The surface that this nanobody covers on its target, a DUF2695 domain-containing protein from Pseudomonadota, is built from short helical stretches and neighbouring loops. Acidic side chains project from the helices, while the loops contribute aromatic rings, a cysteine and exposed backbone. None of the binders described here has been made or assayed, so every structure and every effect on binding is a computed prediction.

Target sequence: MKTALGSRVAFMKTEDRNRKNAWKAQQRQEAQSAFPLSNVLLESLFQSVETRVENEGCDHTYRFTSGWLSDHQLASTPVLDWLAEHGGFCDCEVVANARDHWEQNK

Starting nanobody sequence: QVQLQESGGGLVQPGGSLRLSCSASGSTFNIRGYGWYRQALGKQRELVANISSKGNANYIDSVKGRFTISRDNAKNMVYLQMNSLKPEDTAVYFCNAYIRSDSDPDRLDHYWGQGTQVTVSS

Residues are numbered sequentially along each chain, not by an antibody scheme. In the starting model, the binder's CDR2 lies along the target's Glu85 and Gly87, and its CDR3 reaches across His60, Tyr62 and Phe89 to Ser76 and Thr77. The binder's Arg32 and Arg100 pair with the target's Asp81, and its Tyr37, Asn50 and Tyr98 hydrogen-bond to the target's Glu93. Each trial is compared with the reference, the best design so far, which at first is the starting nanobody.

The first trial, S53D in CDR2, ranks better. The binder's Ser53 only grazes the target's Glu85, and the aspartate makes no lasting contact at all. The changes lie elsewhere in the binder: Lys54 forms a salt bridge with Glu85 and His110 bonds to the backbone of the target's Phe89, while Ser52 and Asn56 lose hydrogen bonds to Glu85. An acid is an unexpected choice near a glutamate, so the benefit is probably indirect, perhaps a shift in how the loop sits. S53D enters the reference.

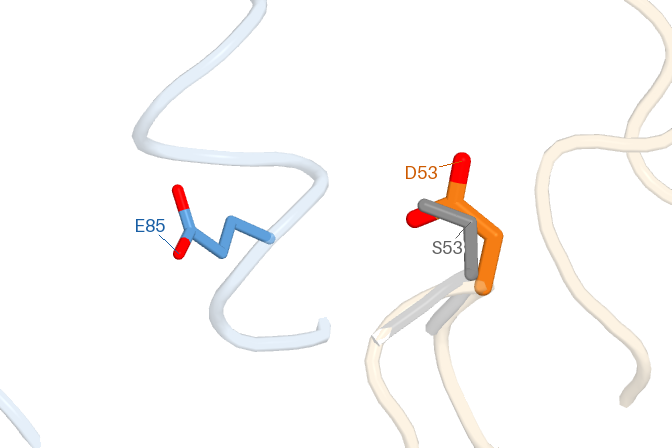
S53D beside the target's Glu85, with the old side chain in gray, the new one in orange and target residues in blue. Only one of the repeated predictions is pictured each time, with dashes for its possible hydrogen bonds; the text goes by what most predictions agree on, which may be fewer bonds.

Y98Q, in CDR3, gives a predicted loss. The binder's Tyr98 rests against the target's Phe89 and Glu93 and hydrogen-bonds to the latter. Glutamine keeps only the Phe89 contact, and the binder's His110 moving against that ring does not compensate. A polar amide is plausibly a poor substitute beside an aromatic surface, and the tyrosine stays.

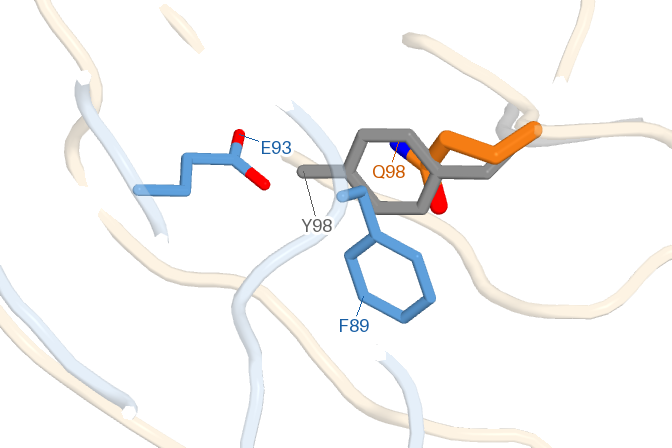
Y98Q with the target's Phe89 and Glu93.

With H110L, also in CDR3, computed binding goes up. Histidine lies against the target's His60 and Cys90 and bonds to the Phe89 backbone, whereas leucine retains only the His60 contact. The binder's Tyr98 now reaches Cys90 but gives up its hydrogen bond to Glu93, and the salt bridge from the binder's Lys54 disappears. Since polar bonds are lost in a predicted gain, the likely advantage is that leucine is easier to remove from water against this largely nonpolar patch. The reference becomes S53D+H110L.

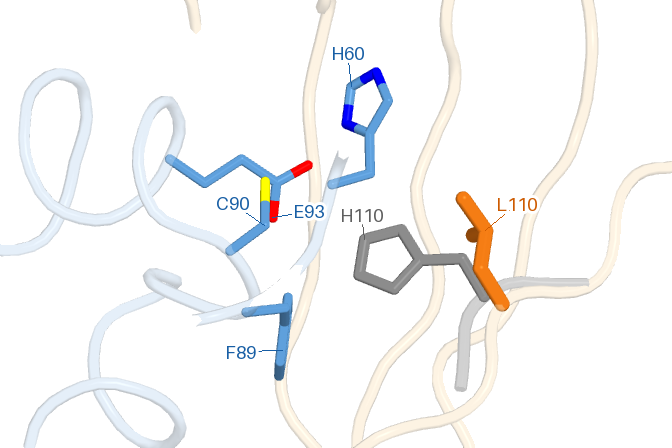
H110L among the target's His60, Phe89, Cys90 and Glu93.

N58Q, in CDR2, ranks worse and is set aside. Both amides touch the target's Asn97, and nothing else changes, so the contacts do not explain the result. The extra methylene may simply add flexibility without reaching a new partner.

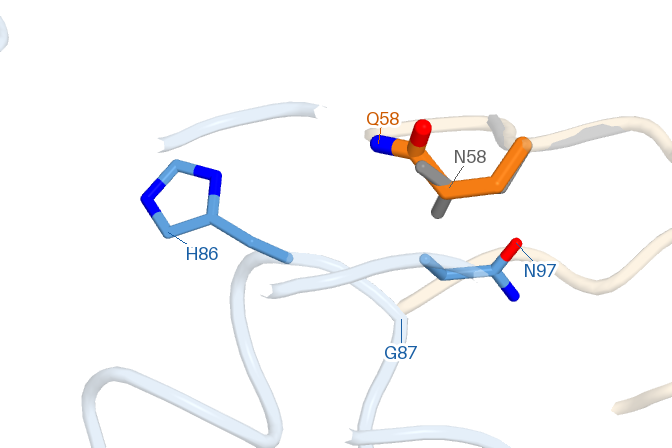
N58Q near the target's His86, Gly87 and Asn97.

The modelled interaction gets weaker with R32L, in CDR1. In the reference, Arg32 forms a salt bridge with the target's Asp81 and leans on Phe89. Leucine cannot pair with the acid and scarcely reaches the ring, and the binder's Tyr98 and Asp106 lose close contact with the target's Cys90 and Thr77, respectively. Removing a positive charge beside an acidic helix is a likely cause, and arginine is retained.

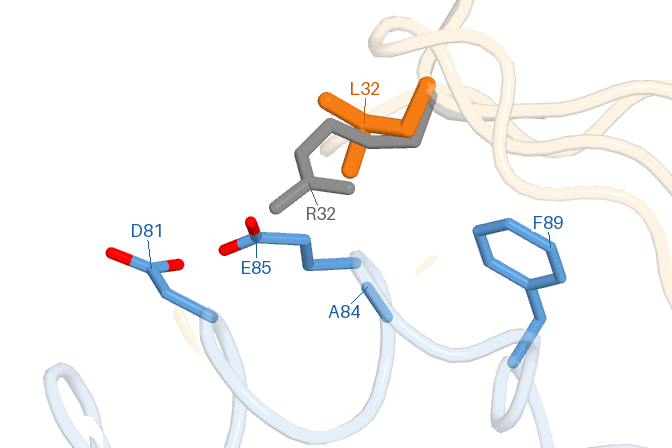
R32L with the target's Asp81, Ala84, Glu85 and Phe89.

K54S, in CDR2, leaves computed binding about level. Lysine lies along the target's Glu85, and serine hydrogen-bonds to it instead, as does the binder's Asn56. Against this, the binder's Asp53 comes close to the like charge of Glu85, Ser52 loses its backbone bond there, and Arg32 loses its salt bridge to the target's Asp81. These changes appear to cancel, and the reference keeps its lysine.

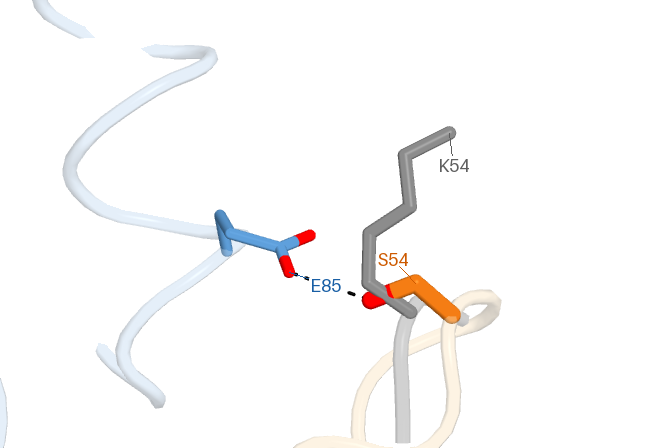
K54S next to the target's Glu85.

L108R, in CDR3, brings a large predicted loss. The binder's Leu108 sits against the target's Tyr62 and Phe89. Arginine still touches Tyr62 and even forms a salt bridge with the target's Asp81, but it abandons Phe89, as does the binder's Arg32. The new ion pair evidently cannot repay the loss of a hydrocarbon side chain fitted against aromatic rings, and the mutation is dropped.

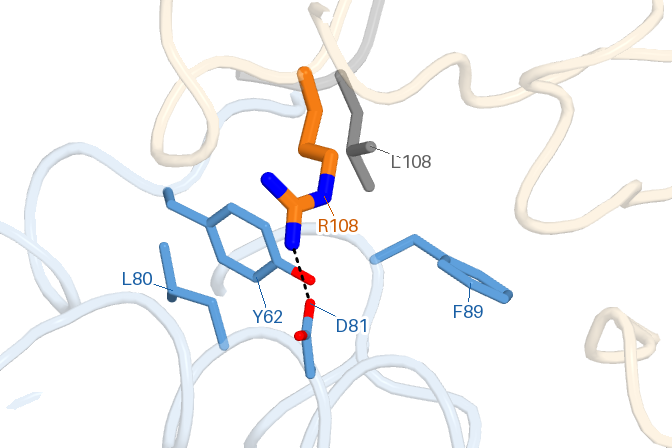
L108R among the target's Tyr62, Leu80, Asp81 and Phe89.

G33D, in CDR1, ranks far worse. Gly33 just brushes the target's Phe89, and with aspartate the complex can no longer be modelled reliably, so no new contacts can be read. Glycine may be needed because there is little room beside the ring, and an added negative charge would also be unwelcome on this acidic face. A residue with almost no contact is therefore not necessarily free to change.

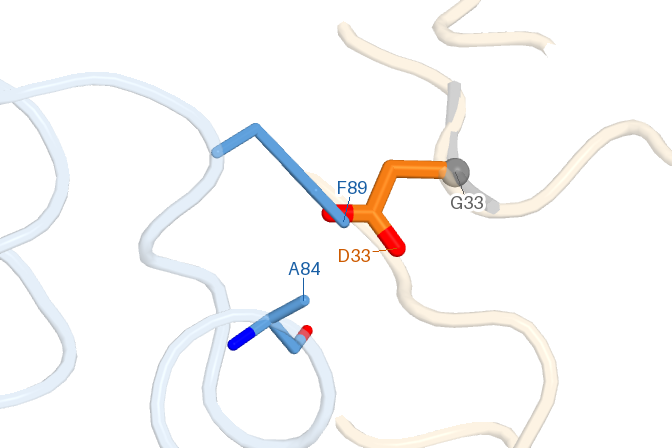
G33D laid onto the reference pose, with the target's Ala84 and Phe89.

The L108G variant is predicted to bind much more weakly. Glycine has no side chain to meet the target's Tyr62 or Phe89. The binder's Asp106 also loses its hydrogen bond to the target's Thr77 and makes a backbone bond to Ser66, which suggests that CDR3 shifts. Because no charge is introduced here, the trial points to the value of the leucine itself, which stays in place.

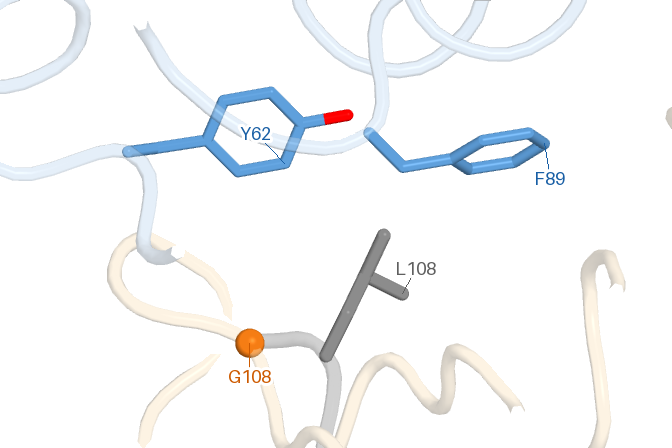
L108G with the target's Tyr62 and Phe89.

Computed binding falls sharply with D106R, in CDR3. The binder's Asp106 hydrogen-bonds to the target's Ser76 and Thr77 and lies against Thr77 and Leu80, while the arginine variant yields no trustworthy arrangement of the complex. A short carboxylate is well suited to accepting bonds from hydroxyl groups, and a long cation cannot play that part. The target's acidity thus seems a poor guide at this spot, and the aspartate remains.

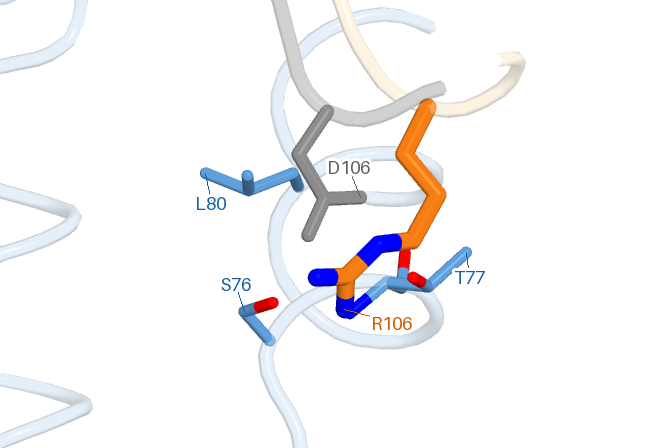
D106R laid onto the reference pose, near the target's Ser76, Thr77 and Leu80.

L108I ranks worse. Isoleucine touches the target's Tyr62 and Phe89 just as leucine does, but the binder's other residues adjust. Arg32 leaves Phe89, Tyr98 trades Cys90 for Glu93, and Asp106 loses close contact with Thr77. The penalty is smaller than for arginine or glycine, which suggests that nonpolar bulk meets much of the need and that the position of the branch refines the fit. Leucine is kept.

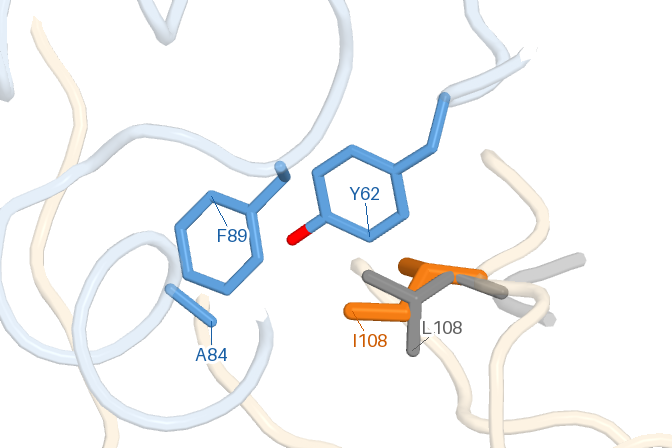
L108I with the target's Tyr62, Ala84 and Phe89.

Y98K makes no appreciable difference to predicted binding. Tyr98 now contacts the target's Phe89 and Cys90, and lysine keeps only Phe89, forming no salt bridge with nearby Glu93. The binder's Leu47 gains contact with Glu93, while its Tyr37 leaves the target's His60. The methylene chain of lysine may stand in for the ring, implying that aromaticity is dispensable here. The reference is unchanged.

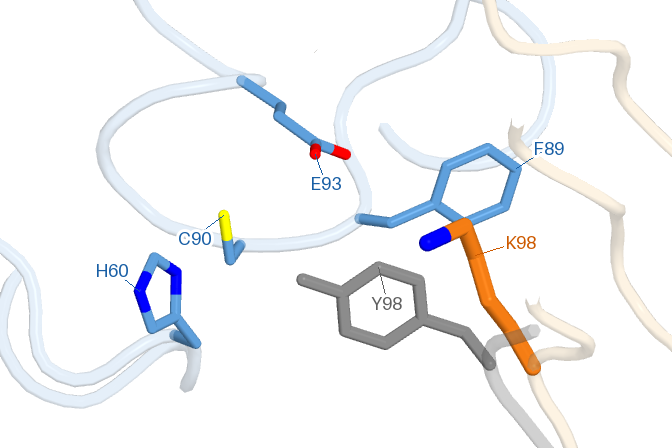
Y98K among the target's His60, Phe89, Cys90 and Glu93.

For S52K, in CDR2, the predicted loss is large. The binder's Ser52 nestles against the target's Glu85 and hydrogen-bonds to its backbone. With lysine, the model finds no dependable placement for the binder. Although the charge would complement the glutamate, a residue so close to the target's main chain probably has no space for a long side chain, and the mutation is not kept.

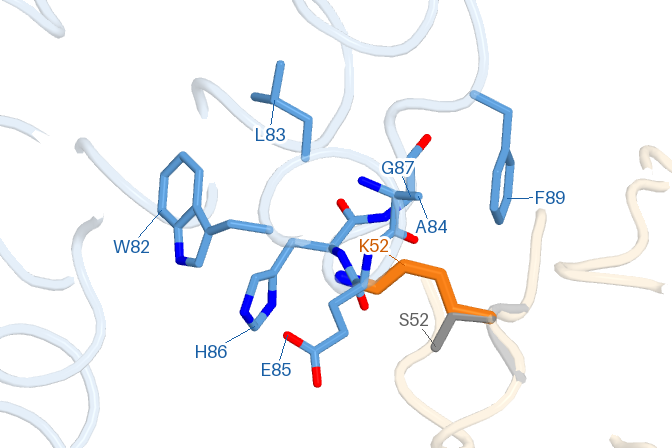
S52K laid onto the reference pose, beside the target's Trp82 to Gly87 and Phe89.

S52N also ranks far worse. Asparagine bonds to the backbone of the target's Ala84 as well as Glu85 and touches Phe89, while the binder's Lys54 and Asn56 gain polar links to Glu85. These apparently favorable contacts do not account for the outcome. Taken with the lysine result, it suggests that the site has room only for a small residue, so serine stays.

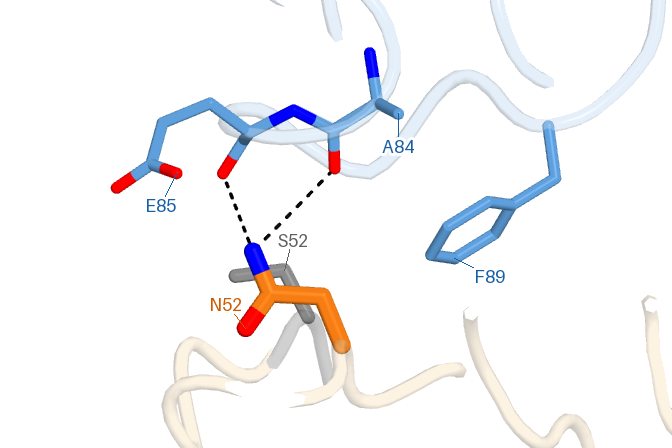
S52N with the target's Ala84, Glu85 and Phe89.

With R32K, the modelled interaction is essentially unchanged. Lysine lacks arginine's salt bridge to the target's Asp81 and only skims Phe89, much as leucine did. Since leucine ranks worse and lysine does not, positive charge near the acidic helix seems to matter more than that particular ion pair. With no advantage to lysine, the reference keeps Arg32.

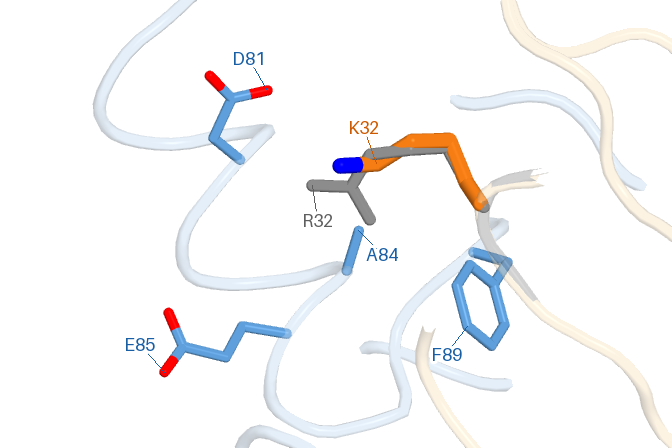
R32K near the target's Asp81, Ala84, Glu85 and Phe89.

Y98L gives a predicted gain. Leucine keeps tyrosine's contact with the target's Phe89 and gives up Cys90. The binder's Tyr37 and Leu47 settle against the target's Glu93 and its Lys54 regains the Glu85 salt bridge, although its Arg32, Asn50 and Asp106 each lose an interaction. A compact nonpolar residue may cover Phe89 while letting the framework approach more closely. This fits lysine being tolerated and glutamine ranking worse, though glutamine was tried before H110L was present. Y98L joins the reference.

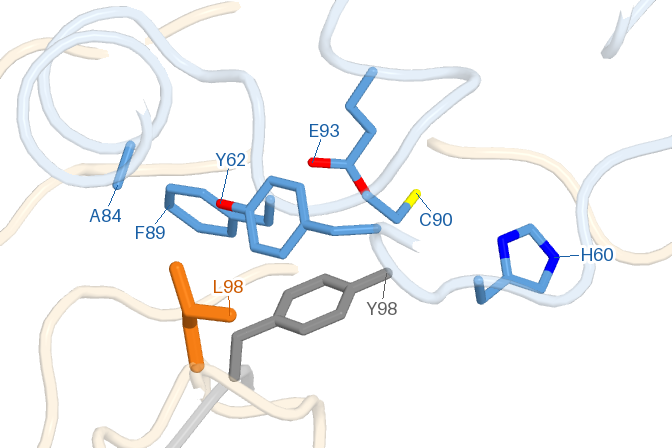
Y98L among the target's His60, Tyr62, Ala84, Phe89, Cys90 and Glu93.

The best design overall is S53D+Y98L+H110L. It is predicted to bind far more tightly than the starting nanobody, and its interface is modelled with confidence.

Final nanobody sequence: QVQLQESGGGLVQPGGSLRLSCSASGSTFNIRGYGWYRQALGKQRELVANISDKGNANYIDSVKGRFTISRDNAKNMVYLQMNSLKPEDTAVYFCNALIRSDSDPDRLDLYWGQGTQVTVSS

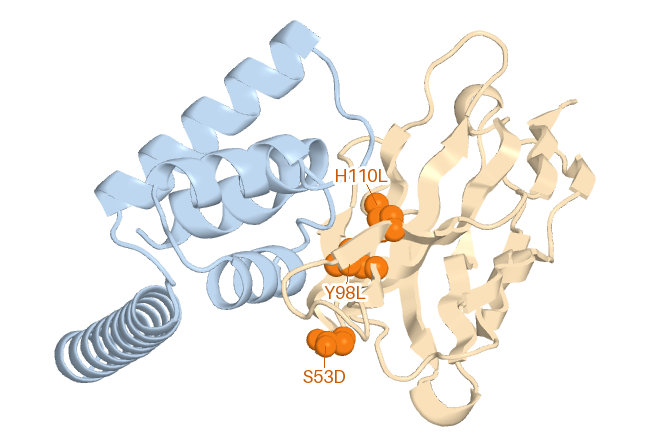
The final complex, with the target in pale blue, the binder in pale orange and the side chains that differ from the start as orange spheres.

The predictions favor a binder that covers the target's His60, Tyr62, Leu80, Phe89 and Cys90 with nonpolar side chains, namely leucines at 98, 108 and 110. Position 108 is demanding, since even isoleucine ranks worse there. Around this core, the favored binder has Asp106 against the target's Ser76 and Thr77, Arg100 paired with Asp81, and Tyr37 and Asn50 bonded to Glu93, although the last three binder positions were never varied. Position 32 prefers a positive charge, 58 prefers asparagine to glutamine, and 53 benefits from aspartate, apparently indirectly, while 54 accepts lysine or serine.

The models argue against enlarging the binder's Gly33 or Ser52, removing the side chain at 108, or placing arginine at 106 or 108 merely because the target is acidic. On this surface, an added hydrogen bond or salt bridge is a less dependable sign of predicted gain than a side chain of suitable size and polarity.